Side-chain changes in a nanobody designed against the bacterial toxin YoeB

Target sequence: MMEIKELRDDLKLYLKKHNLLKKYNKAKGLFENNPLHPSLNTEILEPKHRLIYSFRIDIQYRAIFLYIDDNEIEIIAITNHYK

Starting nanobody: EVQLVESGGGLVQPGGSLRLSCAASGFTFKYLPLSWVRQAPGKGLEWVAVITPILDTTDYVDSVKGRFTISRDNAKKSLYLQMNSLRAEDTAVYYCARGLRVYEDGSVTVKVRGQGTLVTVSS

Predicted starting complex, target first:
Amino acid sequence: MMEIKELRDDLKLYLKKHNLLKKYNKAKGLFENNPLHPSLNTEILEPKHRLIYSFRIDIQYRAIFLYIDDNEIEIIAITNHYK
Amino acid sequence: EVQLVESGGGLVQPGGSLRLSCAASGFTFKYLPLSWVRQAPGKGLEWVAVITPILDTTDYVDSVKGRFTISRDNAKKSLYLQMNSLRAEDTAVYYCARGLRVYEDGSVTVKVRGQGTLVTVSS
């Protein structure tokens, strides 16, 4: 099972401000069960050898993540695709 | 406990081929990105190839593109590096690794690697 590390406080506040907490928690649950769940549209960012990834929170927002341990990832940013 | 064990190194002439193997244990092999890195005599660590099974994606350092192929077998928990058209500059100790980070200045760190397998390309 994959595990997403507890979010930094600034990321939690960002999700709250944009009304994304429920959507993030749903995406987190899908990711921890299956990182390749179709609704997540998990992607690797360029350049690929940097091993930085994203998954979809909703139509506008993606979580940017990297691996920190065997079965653990860390969210390092939330991005808005339409900006 | 995490273990990575490399094998398949040896002495080969320029233009020759070798296939490196890496046996993995002690972690969930299926989802984790894995890599080959190498260290030539007197030099720092260089990334060679990465594979991420989540997205079935590979990448290679420019100097080996078209000559080396990384692959994995999830059932055998094994990572491979097929090395063709070997050159003297490919001489190095090769490590199977996880937790690769490649920084903008080109420096490389890994969290876990094996003991390495020596590849010597010489006439």
């Amino acid at each position: 099972m994959m595990e997403i590390k507890e979010l930094r406080d600034d990321l939690k506040l960002y999700l709250k401000k944009h009304n994304l907490l429920k959507k993030y928690n749903k995406a987190k649950g899908l990711f921890e069960n299956n990182p390749l769940h179709p609704s997540l549209n998990t992607e690797i960012l360029e350049p690929k050898h940097r091993l930085i990834y994203s998954f979809r929170i909703d139509i506008q927002y993606r979580a940017i993540f990297l691996y920190i341990d065997d079965n653990e990832i860390e969210i390092i940013a939330i991005t808005n695709h339409y900006k | 406990e995490v273990q990575l064990v490399e094998s398949g190194g040896g002495l080969v002439q320029p233009g020759g081929s070798l296939r490196l193997s890496c046996a993995a244990s002690g972690f969930t092999f299926k989802y984790l990105p894995l890599s080959w890195v190498r260290q030539a005599p007197g030099k720092g660590l260089e990334w060679v190839a990465v594979i991420t099974p989540i997205l079935d994606t590979t990448d290679y350092v420019d100097s080996v593109k078209g000559r080396f192929t990384i692959s994995r077998d999830n059932a055998k928990k094994s990572l491979y590096l097929q090395m063709n058209s070997l050159r003297a500059e490919d001489t190095a100790v090769y490590y199977c690794a996880r937790g690769l980070r490649v920084y903008e200045d080109g420096s490389v760190t890994v969290k876990v690697r094996g003991q390495g397998t020596l590849v010597t390309v010489s006439s």

The site on YoeB included strand residues Tyr53 and Tyr67, a helical stretch from Lys48 to Arg50, and loops bearing Pro35, Leu36, Ile44 and Asp70. The nanobody's first binding loop, CDR1, lay near target Pro35 and Asp70, CDR2 reached across Tyr53 to His49, and CDR3 met Arg50 and the segment around Tyr67. All structures and outcomes were computed, and none was confirmed by experiment.

1. The first round applied D59T + V102A + K111R to the starting design. Binder Asp59 had rested against target Lys48 and hydrogen-bonded to His49, Val102 had contacted target His49 and Arg50, and Lys111 had bonded to the backbone of target Ile68. Predicted binding was reduced, and the changes were dropped. No reliable pose emerged, so the loss could not be traced to a particular contact.

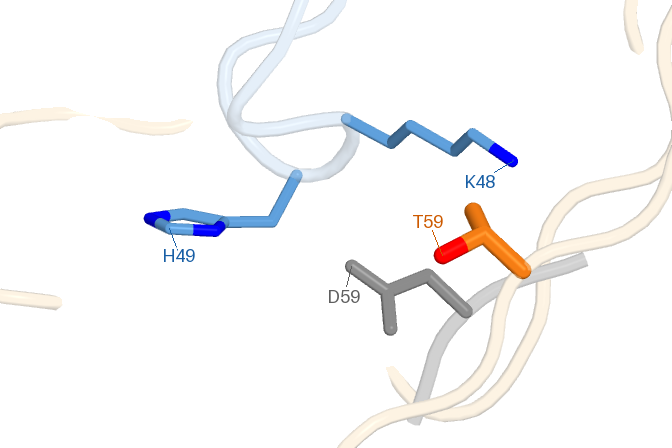
D59T beside target Lys48 and His49, with the old side chain gray, the new one orange and target residues blue. These views use one predicted model apiece and draw its polar contacts as dashes; the discussion ignores those that don't recur across predictions.

2. D59E + L100I lengthened the same aspartate and altered a leucine that grazed target His49 and Leu51. The result was a predicted loss, and the starting design stayed. Conserving charge and hydrophobicity was evidently not enough, although the modelled complex was too uncertain to show why.

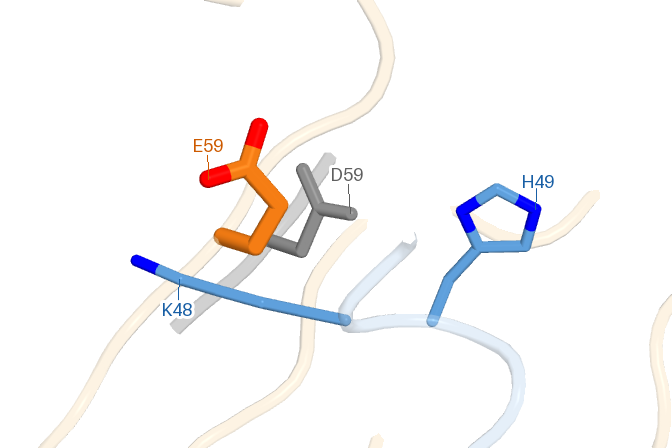
D59E near target Lys48 and His49.

3. T52V replaced a CDR2 threonine that lay against target Tyr53 and hydrogen-bonded to it. The change was expected to enhance affinity and gave the best design so far. Valine kept the packing without the bond. Because the two side chains are similar in shape, a methyl group probably suited this aromatic surface better than a hydroxyl, which is costly to remove from water.

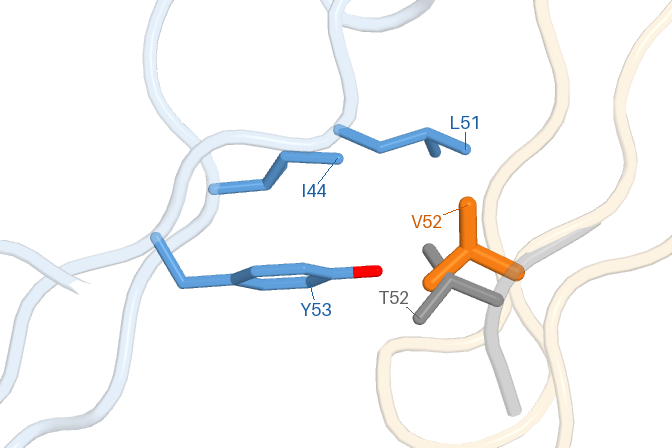
T52V among target Ile44, Leu51 and Tyr53.

4. P33G + I54Y changed a proline resting on target Leu51 and an isoleucine that by then only brushed target Leu36 and Tyr67. Predicted binding improved, and both were carried forward. Gly33 made no lasting contact, whereas Tyr54 packed against Leu36 and Tyr67 and hydrogen-bonded to the latter. Binder Tyr31 also settled against target Met2, Pro35 and Tyr67. The new ring and hydroxyl offered a plausible explanation, but the glycine may have contributed.

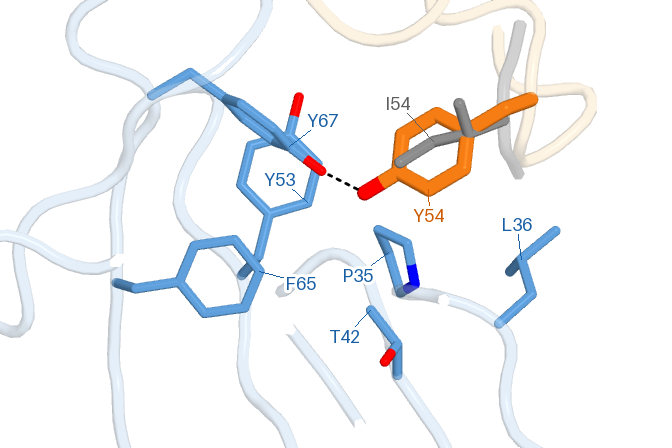
I54Y with target residues including Leu36 and Tyr67.

5. Y31F + L100I removed the hydroxyl from the tyrosine touching target Met2, Pro35 and Tyr67, and again altered the leucine near target His49 and Leu51. A large predicted loss followed, and neither was kept. Phe31 retained Met2 and Pro35 but lost Tyr67, Ile100 leaned on target Leu51, and binder Asp59 lost its hydrogen bonds to His49. The hydroxyl may have helped seat CDR1, though L100I could also have been responsible.

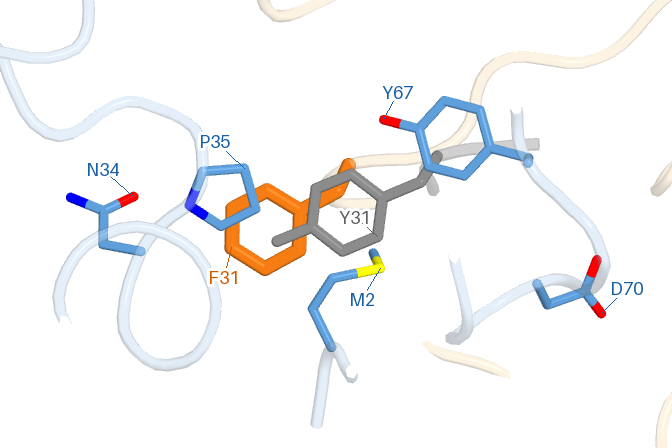
Y31F with target residues including Met2, Pro35 and Tyr67.

6. R101M + V110P replaced a CDR3 arginine in marginal contact with target Leu66 and a valine with no regular partner. Predicted binding was essentially unchanged, so the round 4 design remained. Neither new residue engaged the target steadily, which suggested that these side chains mattered little to the interface.

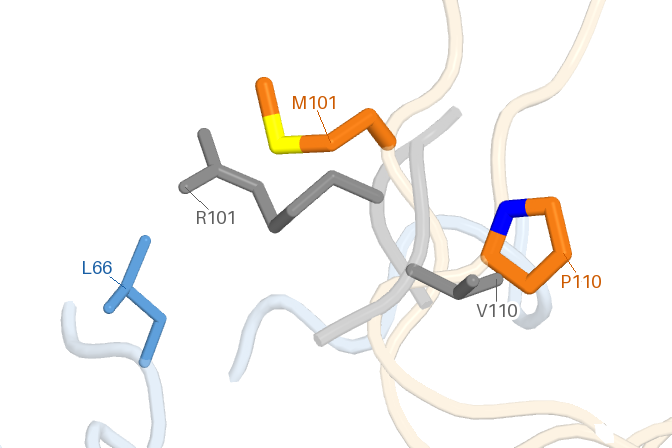
R101M + V110P, shown with target Leu66.

7. P53G + T57V changed a binder proline without stable target contact and a threonine lying against target Ile44 and Lys48. The pair brought a predicted gain and entered the best design so far. Val57 kept the same partners, while binder Lys30 and Tyr31 gained contacts with target Asp70. Valine plausibly matched the isoleucine and the lysine's hydrocarbon stem better, and glycine may have let the loop adjust, but their effects were not separated.

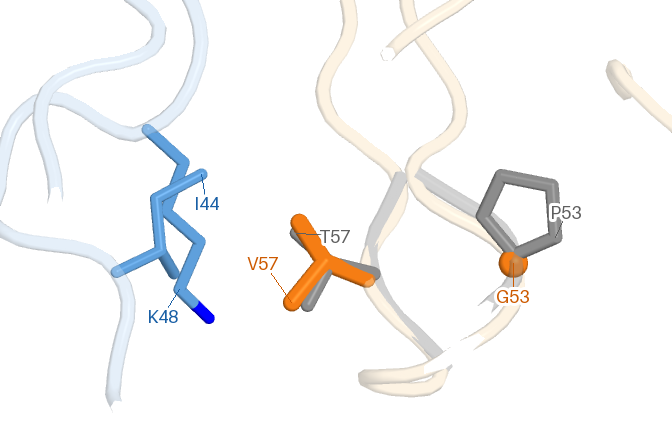
P53G + T57V, shown with target Ile44 and Lys48.

8. D105G + S107D moved a negative charge between CDR3 positions that had no consistent contact with YoeB. Expected affinity stayed about the same, and the pair was set aside. Both new residues also lacked steady partners. As in round 6, binder Asp59 lost its hydrogen bonds to target His49 without evident cost.

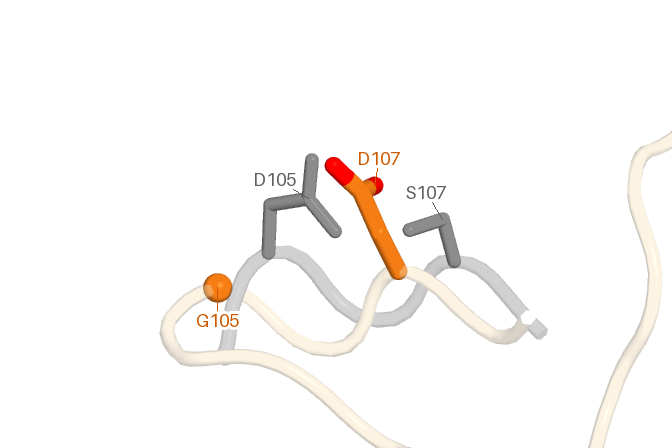
D105G + S107D, with no target residue near enough to draw.

9. L34M + E104Y + V110P altered a glutamate that skimmed target Arg50 and two residues with no persistent target contact. Predicted binding improved, and all three changes were retained. None of the new residues held a steady contact, so direct interactions did not explain the gain. Binder Val50 now packed against target Lys48, and Val102 against target Arg50, hinting at an indirect adjustment. Binder Asp59 meanwhile lost its bonds to His49 and lay near the like charge of target Glu46.

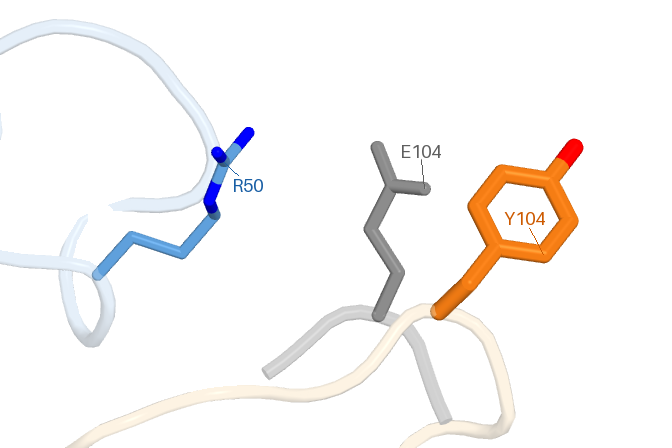
E104Y near target Arg50.

10. K30N + V57W + D59Q replaced a lysine whose backbone bonded to target Asp70, the valine on target Ile44 and Lys48, and the aspartate beside Lys48. The combination was expected to reduce affinity greatly and was discarded. The nanobody could not be placed with confidence. Tryptophan may have been too bulky for a position that had accommodated threonine and valine, though the other changes remained possible causes.

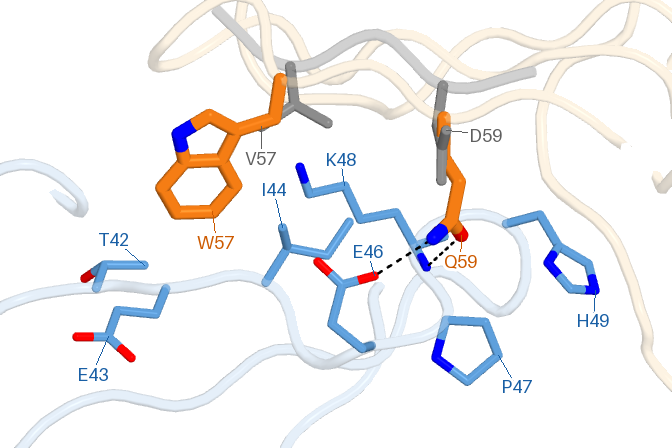
V57W + D59Q with target residues including Ile44, Glu46 and Lys48.

11. V52D + Y54I + L55W altered CDR2, where Val52 touched target Tyr53, Tyr54 engaged target Leu36 and Tyr67, and Leu55 met target Glu43 and Tyr53. Predicted binding fell sharply, leaving the round 9 design in place. Asp52 hydrogen-bonded to Tyr53 and Trp55 spread over more of the target, but Ile54 could not bond to Tyr67, and CDR1 lost contacts with target Asp70. That missing bond, or a charge pressed against hydrophobic target Ile44, may have outweighed the broader packing.

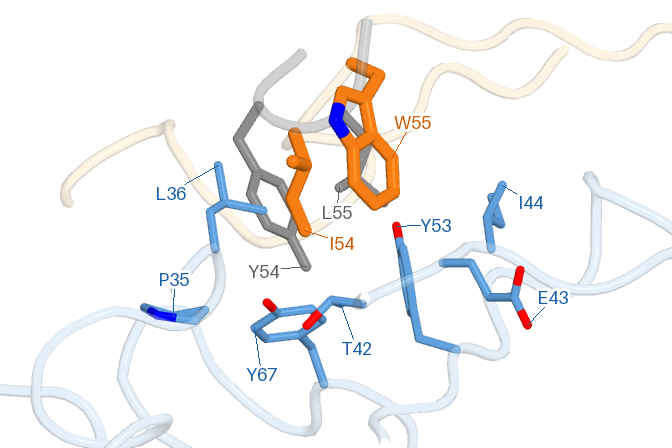
Y54I + L55W with target residues including Leu36, Ile44, Tyr53 and Tyr67.

12. T28R + K30N + G33Y changed two CDR1 residues hydrogen-bonded to target Asp70 and a glycine lightly touching target Leu51 and Tyr53. The predicted loss was large, and the set was rejected. With no dependable structure, crowding by a ring at binder position 33 was only a conjecture.

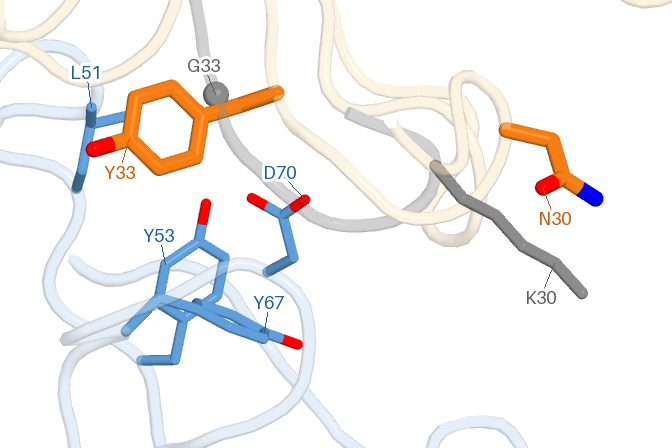
K30N + G33Y with target Leu51, Tyr53, Tyr67 and Asp70.

13. G33K + V52I + L100G replaced that same glycine, the valine on target Tyr53, and a leucine at the edge of target His49 and Arg50. Predicted binding was greatly reduced, and nothing was carried forward. The binding arrangement was again uncertain. Limited room at position 33 would fit both this round and the previous one, but neither isolated it.

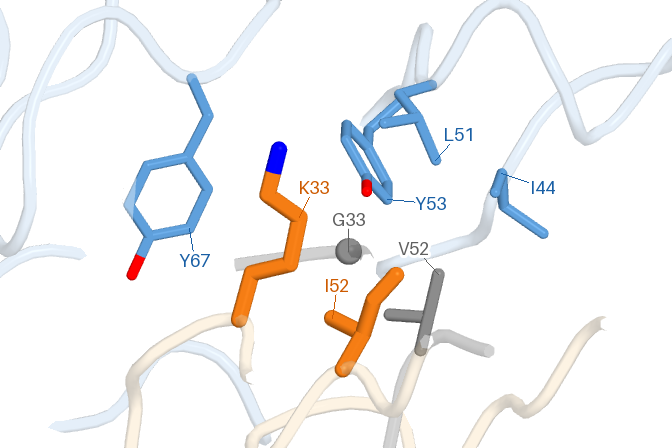
G33K + V52I with target Ile44, Leu51, Tyr53 and Tyr67.

14. Y54L alone replaced the tyrosine that packed against target Leu36 and Tyr67 and hydrogen-bonded to Tyr67. It caused a large predicted loss, so tyrosine stayed. Leucine touched both partners, along with target Pro35 and Tyr53, but made no hydrogen bond, and binder Thr28 and Lys30 lost their bonds to target Asp70. Together with the isoleucine variants, this suggested that the position needed tyrosine's ring, its hydroxyl or both.

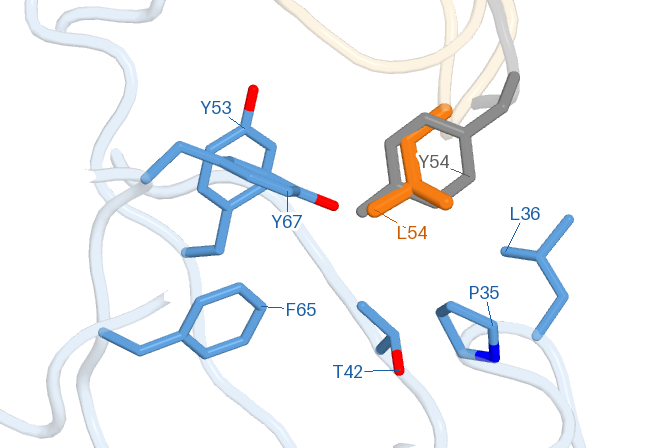
Y54L with target residues including Pro35, Leu36, Tyr53 and Tyr67.

15. F29R + V57T changed a phenylalanine that scarcely reached target Asp70 and the valine against target Ile44 and Lys48. Expected affinity dropped steeply, and the pair was not adopted. Arg29 contacted Asp70 and hydrogen-bonded to target Asn71, Thr57 kept valine's partners, and binder Thr28 lost its bond to Asp70. A phenylalanine here commonly anchors CDR1 in the nanobody core, so its removal may have unsettled the loop. Restoring a hydroxyl at position 57 may have added to the cost.

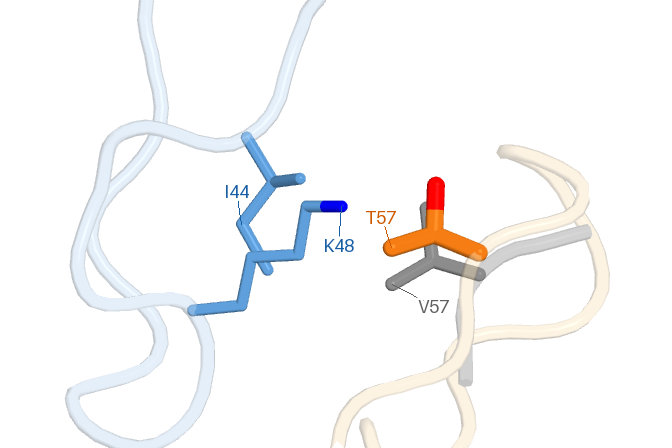
V57T beside target Ile44 and Lys48.

16. L32Q + V102P replaced a leucine nestled against target Tyr67, Asp69 and Asp70 and a valine on target His49 and Arg50. Predicted binding was much reduced, and both changes were dropped. Gln32 hydrogen-bonded to the backbone of Asp69 and Asp70 but lost leucine's packing, Pro102 only grazed Arg50, and binder Lys30 and Tyr31 lost their hold on Asp70. The polar bonds probably failed to compensate for lost packing at one or both positions.

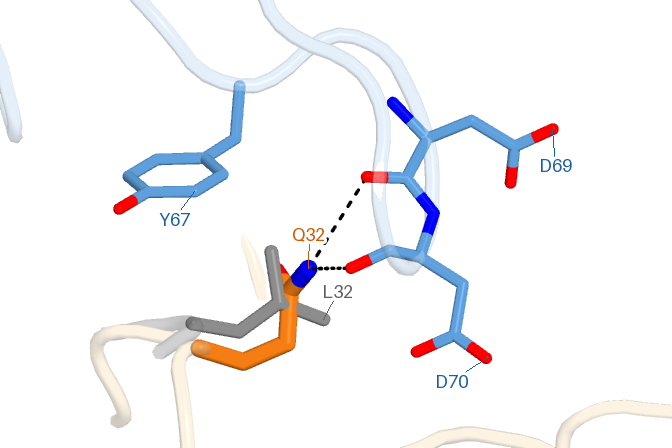
L32Q beside target Tyr67, Asp69 and Asp70.

The best design overall came from round 9 and carried P33G + L34M + T52V + P53G + I54Y + T57V + E104Y + V110P. Its predicted binding was far better than that of the start, and its interface was modelled with confidence.

Final nanobody: EVQLVESGGGLVQPGGSLRLSCAASGFTFKYLGMSWVRQAPGKGLEWVAVIVGYLDVTDYVDSVKGRFTISRDNAKKSLYLQMNSLRAEDTAVYYCARGLRVYYDGSVTPKVRGQGTLVTVSS

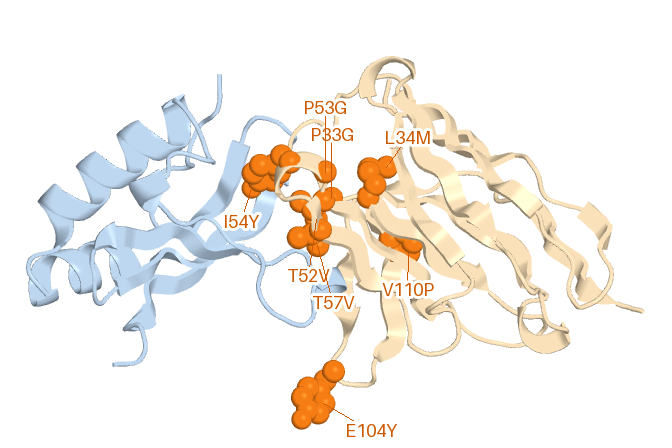
The final complex, with YoeB pale blue, the nanobody pale orange and side chains that differ from the start as orange spheres.

Against YoeB, the predictions favored an interface carried mainly by CDR1 and CDR2. The clearest preferences, each supported by a single change, were valine at binder position 52, against target Tyr53, and tyrosine at 54, packed against target Leu36 and hydrogen-bonded to Tyr67. Combined changes gave more tentative support to a compact, nonpolar Val57 on target Ile44 and Lys48, glycine at 33, and Val102 on target His49 and Arg50. They also favored a CDR1 that kept Phe29, laid Tyr31 and Leu32 against target Tyr67, and offered its backbone to target Asp70.

The predictions disfavored aliphatic replacements for binder Tyr54, as well as combinations that added bulk at 33 or 57, put polar or charged groups at 29, 32 or 52, or replaced Asp59. Additional contacts alone were a poor guide, since several large predicted losses gained local interactions while CDR1 lost bonds to target Asp70.